The binder covered a surface of β-strands and adjoining loops on the target, an alpha-glucosidase C-terminal domain-containing protein from Bacillus. It was a 93-residue minibinder that met this surface with its first two helices. The structures and effects described here came from a prediction model, and real binding may differ.

Target sequence: VITDGKYEIIDMKHPNVWVYTRKLEDEVLLVVNNFYEETITYSVPEEVRVNGMKQEILISNYEDSGEDIRNLILRPYESIVYRFTK

Starting binder: SLKRIREIIDVMIDNMKSFFKFYAEKKLSPEEMKEKMKKFIRKSAERFLKRLEKQVSEEERAEFEKEKEKLERLIDEFENEPPADVLENLLSQ

The two are predicted to dock like this:
Amino acid sequence: VITDGKYEIIDMKHPNVWVYTRKLEDEVLLVVNNFYEETITYSVPEEVRVNGMKQEILISNYEDSGEDIRNLILRPYESIVYRFTK
Amino acid sequence: SLKRIREIIDVMIDNMKSFFKFYAEKKLSPEEMKEKMKKFIRKSAERFLKRLEKQVSEEERAEFEKEKEKLERLIDEFENEPPADVLENLLSQ
């Protein structure tokens, strides 16, 4: 359980998403939540730097959640936790 | 598996805790925030549980139902008592 990583809200001004990271050493969790009852498109801002890291989905409430965090389609109330490791 | 159910509960708890931080920074009204929080938590949890149920063996069924009931109770308490100090107490359990 990742509860002691540094918490940081991402893209605070977006009207429909709640996105944050938790960072600890060589691990980054990226949590993306679509608060809206409609399907939206979303691009995780480039300030979330995960280039060269291994990406996996730890938990999602949908099957087949997108893996390109810069070009996501988020279904109603879709909640995804990505894990990045070096 | 039961380990995965516990991971989801831990993620849900973390989301609830971090949601208060998000709320404070967005400056949403308490009533608007309560409605969005209720709907999001209920709907997302329903989908998580639906996906997990497909993976539960007959031997695991009884334990799965116990964990599901625990999660549902936490969601109900969260929907009824959203103040930060009450939520923090729930998260510590």

## Step 1

K21I and K26Q, both in helix 1, left computed binding about level with the starting design. Ile21 packed against the target's Tyr7, as lysine had. Gln26 kept a hydrogen bond to the backbone of target Met12 but lost the one to His14. Neither lysine's charge seemed essential, and the starting sequence remained the working design.

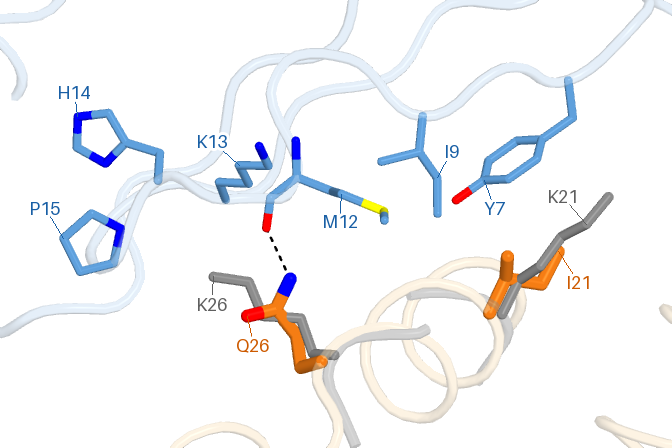
K26Q and K21I near target Tyr7, Met12 and His14, with old side chains gray, new ones orange and target residues blue. Each close-up shows one of several predicted models, with close polar atoms joined by dashes; some don't hold up in repeat predictions, and the text doesn't count them.

## Step 2

E7D with K26Q was predicted to bind about as well as the working design and was not kept. Neither acid at binder position 7, in helix 1, made a lasting contact. Gln26 now only grazed the target's Met12, suggesting that Lys26's bonds to that loop contributed little.

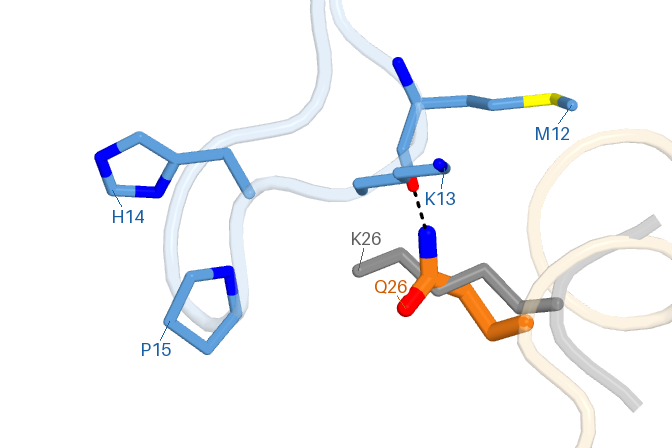
K26Q beside target Met12 and His14.

## Step 3

No real change in affinity was expected from D14E and S18T in helix 1, so neither was adopted. Glu14 preserved the salt bridge to target Arg22 but lost the hydrogen bond to Tyr20. Thr18, a methyl group larger than serine, added packing on the target's Trp18 and a hydrogen bond to Arg22. Contacts with target Met12 thinned, perhaps offsetting those gains.

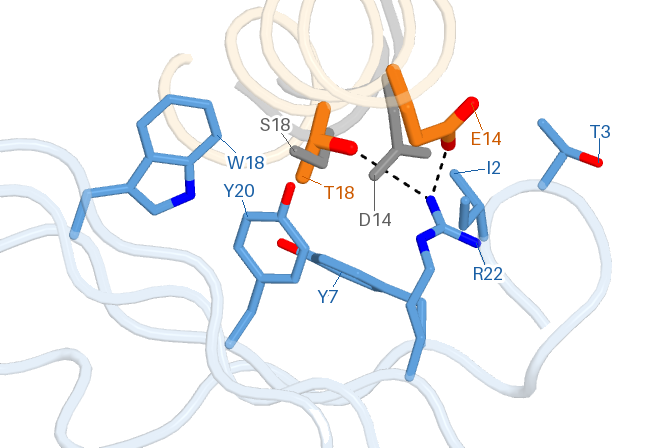
S18T and D14E near target Tyr7, Trp18, Tyr20 and Arg22.

## Step 4

With N15S and K21Q in helix 1, computed binding again held steady, and the working design stood. Asn15 had packed on the target's Trp18 and hydrogen-bonded to Tyr20, whereas the shorter serine scarcely reached the surface. Gln21 moved from target Tyr7 to Trp18, possibly compensating.

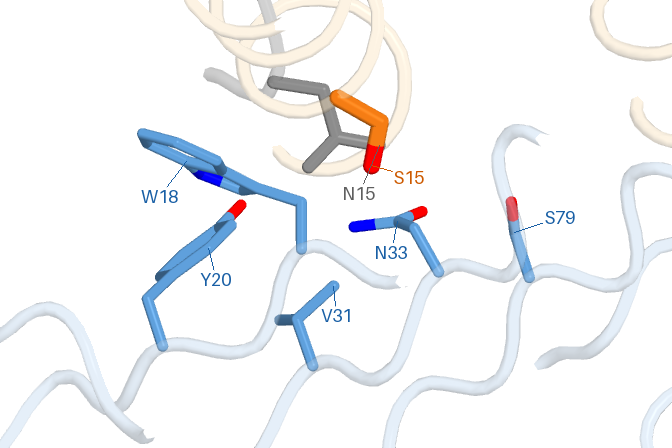
N15S facing target Trp18, Tyr20 and Asn33.

## Step 5

E7Q in helix 1 and R47P in helix 2 were expected to enhance affinity greatly, and this variant became the working design. Gln7 hydrogen-bonded to the target's Glu27, an acid that would tend to repel the former glutamate. Pro47 still packed on target Asn61, but gave up arginine's backbone hydrogen bond there and its contact with Tyr62.

The binder also shifted: Val11, Ser18 and Phe19 gained packing on the target's Val31, Phe35 and Tyr77, respectively, while Ser18 left Tyr7 and Tyr20. Proline can bend a helix and may have encouraged this seating, but the two mutations' effects could not be separated.

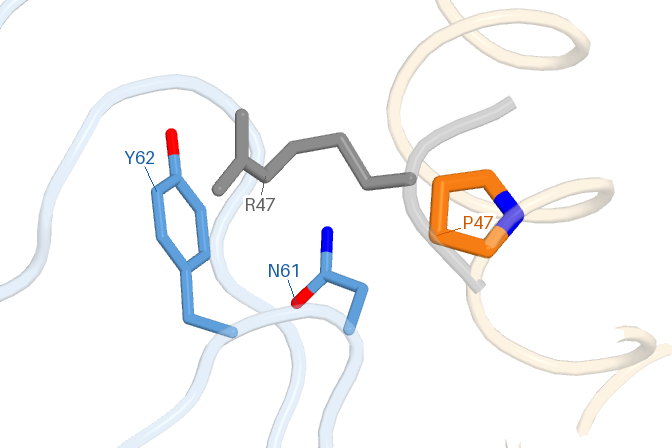
R47P beside target Asn61 and Tyr62.

## Step 6

Computed binding went down with Q7G and F19L, both in helix 1, and they were dropped. Glycine had no side chain to bond with the target's Glu27, and it tends to loosen helices. Phe19 had spanned target Phe35 and Tyr77, but leucine reached only Phe35. Either loss could have mattered.

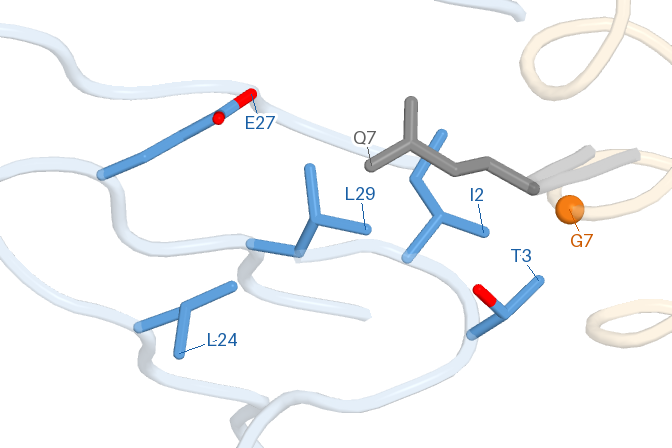
Q7G near target Glu27 and Leu29.

## Step 7

The variant carrying N15S in helix 1 and P47W in helix 2 was predicted to bind far worse and was discarded. In the working design, Asn15's amide bonded to both Tyr20 and Asn33 of the target; serine held only Tyr20. Trp47 packed on target Asn61 as proline had, while nearby Arg51 lost its contacts with Ser60 and Asn61. The bulky ring may have disturbed how helix 2 sat.

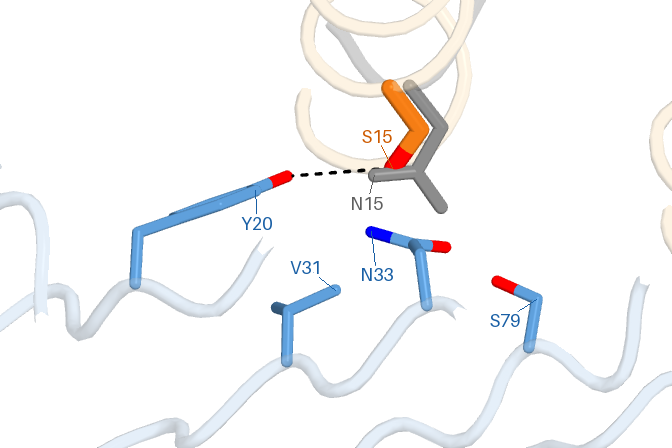
N15S near target Tyr20 and Asn33.

## Step 8

Q7V and F22Q in helix 1 were expected to reduce affinity, so the working design was retained. Valine could not hydrogen-bond to the target's Glu27. Phe22 had rested on target Asn16 and Phe35, whereas Gln22 lay against Ile9 and Trp18 and bonded to the Val19 backbone. The binder moved and Val11 left target Val31, suggesting that one or both replaced residues had helped hold it in place.

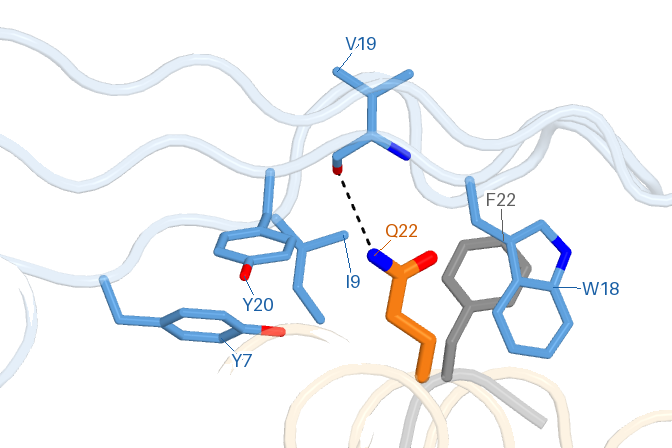
F22Q near target Ile9, Trp18 and Val19, with the old binder laid onto the new pose.

## Step 9

F22I in helix 1 and F48I in helix 2 lowered computed binding and were not carried forward. Like glutamine before it, Ile22 lay on the target's Ile9 and Trp18 in a shifted pose. Ile48 kept contact with target Ile59, Ser60 and Asn61 but missed Ser79. Two different replacements of Phe22 had now accompanied a similar move, hinting that its ring steadied the binder against target Phe35.

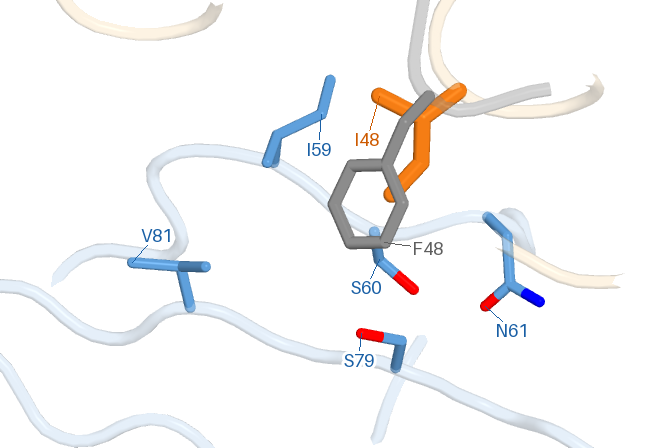
F48I facing target Ile59, Ser60, Asn61 and Ser79.

## Step 10

Predicted binding fell sharply with V11W and F22S in helix 1, and both were rejected. Val11 had fitted against the target's Val31, where tryptophan may have been too large, and serine removed the ring that met target Phe35. These explanations remained tentative because the binder could not be placed reliably.

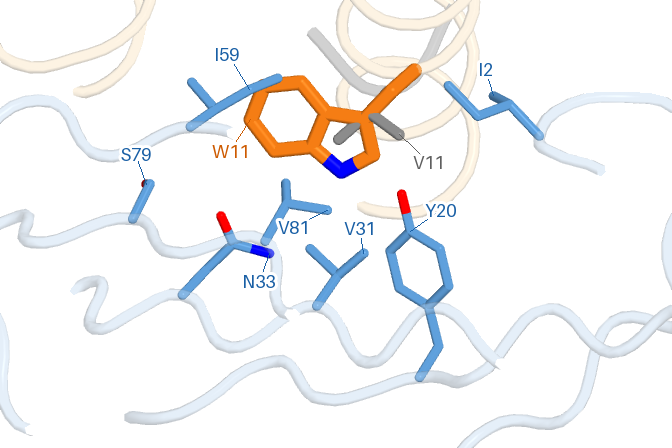
V11W near target Tyr20, Val31 and Ile59.

## Step 11

A large reduction in affinity was expected from K43E and L52P in helix 2, which were set aside. Glu43 still packed on the target's Tyr77, but replaced lysine's salt bridge to Glu37 with a like charge. Leu52 had only brushed target Ile59, so any harm from proline probably came through distorting the helix. Binder Phe48 and Arg51 both lost packing on target Asn61.

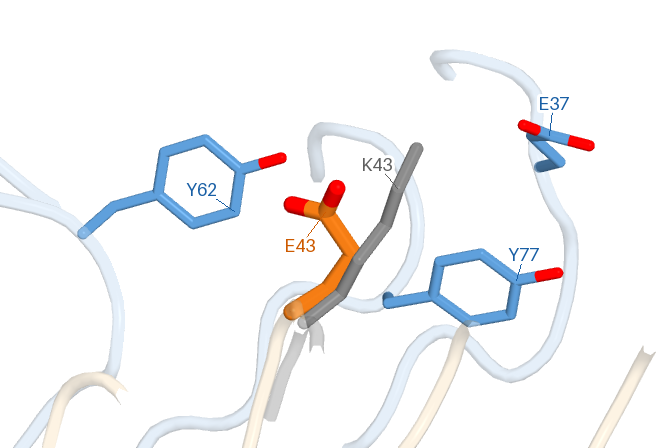
K43E near target Glu37 and Tyr77.

## Step 12

N15S in helix 1, paired with S44G in helix 2, sent computed binding far down, leaving the working design unchanged. Ser15 again made only one of asparagine's two bonds, this time to the target's Asn33. Ser44 had made little contact; Gly44 gained a backbone bond to target Asn61, but binder Lys43 and Pro47 lost their contacts with that residue. Glycine may have loosened the helix. N15S had been tolerated in step 4, so any cost it carried probably depended on the newer pose.

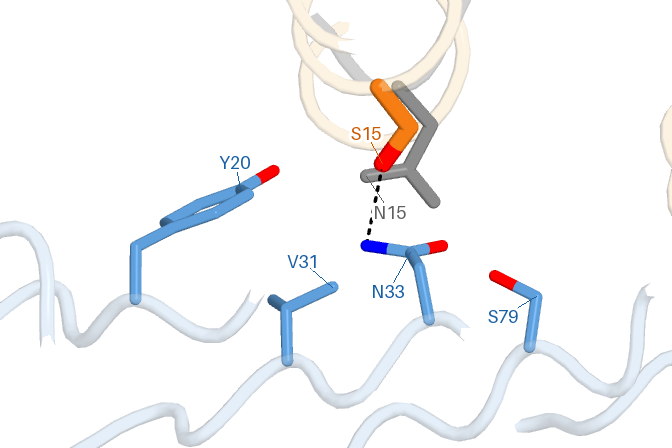
N15S between target Tyr20 and Asn33.

## Step 13

With F40M and S44T in helix 2, the binder was predicted to bind worse, and neither mutation was kept. Phe40 had packed on the target's Phe35; methionine touched Asn33 and Tyr77 as well, and Thr44 packed on Ser79. These added contacts did not explain the decline. Aromatic packing may have been lost, and binder Ser18 and Lys43 also parted from target Phe35 and Glu37, respectively.

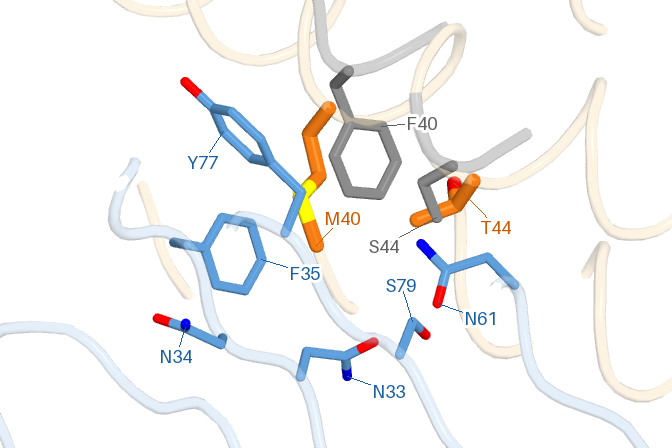
F40M and S44T near target Asn33, Phe35, Tyr77 and Ser79.

## Step 14

F19L in helix 1 and F40L in helix 2 were expected to reduce affinity considerably and were abandoned. Both leucines still touched the target's Phe35, but Leu19 again missed Tyr77, and binder Ser18 lost its hold on Trp18 and Phe35. Hydrophobicity alone seemed insufficient here, perhaps because flat rings covered this aromatic patch more fully.

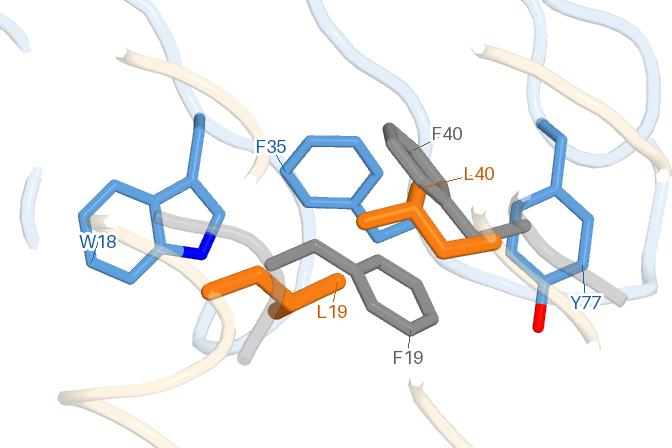
F19L and F40L facing target Trp18, Phe35 and Tyr77.

## Step 15

Computed binding went up with D14S in helix 1 and K43I in helix 2, giving a new working design. Two salt bridges disappeared: Asp14's to the target's Arg22 and Lys43's to Glu37. Ser14 hardly touched the target, while Ile43 kept the packing on Tyr77 and the backbone bond to Asn61. Elsewhere, binder Phe40 gained target Tyr77 and binder Arg4 paired with Glu27. Better nonpolar packing may have outweighed the lost bridges, though neither mutation was tested alone.

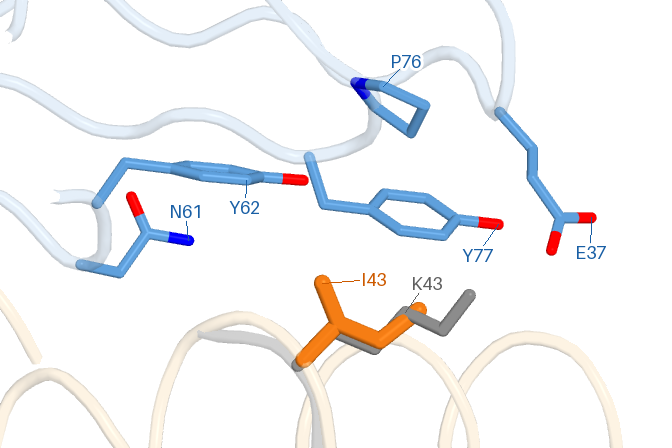
K43I near target Glu37, Asn61 and Tyr77.

## Step 16

The working design with F48L and Q55R added to helix 2 was predicted to bind better, and both mutations were kept. Phe48 had been touching the target's Ile59, Ser79 and Val81; leucine settled on Ile59, Ser60 and Asn61. Gln55 had barely reached the target, but the longer arginine hydrogen-bonded to its Leu58 backbone, and binder Arg51 gained a bond to the Tyr62 backbone. Ile48 had touched the same residues as Leu48 in step 9, so leucine's packing alone did not account for the gain.

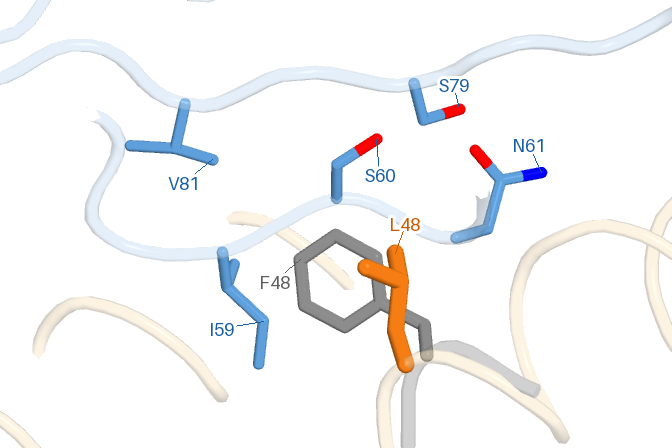
F48L beside target Ile59, Ser60 and Asn61.

## What this target wants

The best design came from step 16 and carried E7Q, D14S, K43I, R47P, F48L and Q55R. It was predicted to bind far better than the start, with a confidently modelled interface.

Final binder: SLKRIRQIIDVMISNMKSFFKFYAEKKLSPEEMKEKMKKFIRISAEPLLKRLEKRVSEEERAEFEKEKEKLERLIDEFENEPPADVLENLLSQ

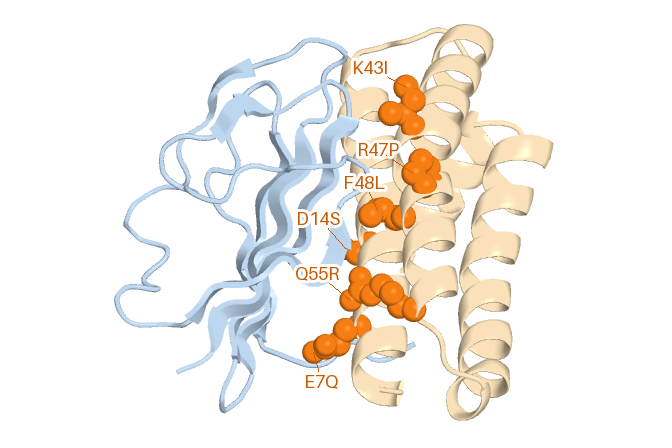
The final complex, with the target pale blue, the binder pale orange and side chains that differ from the start as orange spheres.

Although mutations always came in pairs, the predictions favored phenylalanines at binder positions 19, 22 and 40 around the target's Phe35, with Phe19, Phe40 and a nonpolar Ile43 covering Tyr77. In helix 1, they favored a small hydrophobic residue at 11 against target Val31, and amides at 7 for Glu27 and at 15 for Tyr20 and Asn33. Position 14 needed no charge. In helix 2, they favored compact Pro47 and aliphatic Leu48 against the target's Ile59 to Asn61 stretch, with arginines at 51 and 55 bonding to the nearby backbone.

The predictions argued against replacing those three phenylalanines, putting tryptophan at 11 or 47, shortening Asn15 in this pose, and placing an acid at 43 near target Glu37. Glycine at 7 or 44 and proline at 52 also appeared only in designs predicted to bind worse.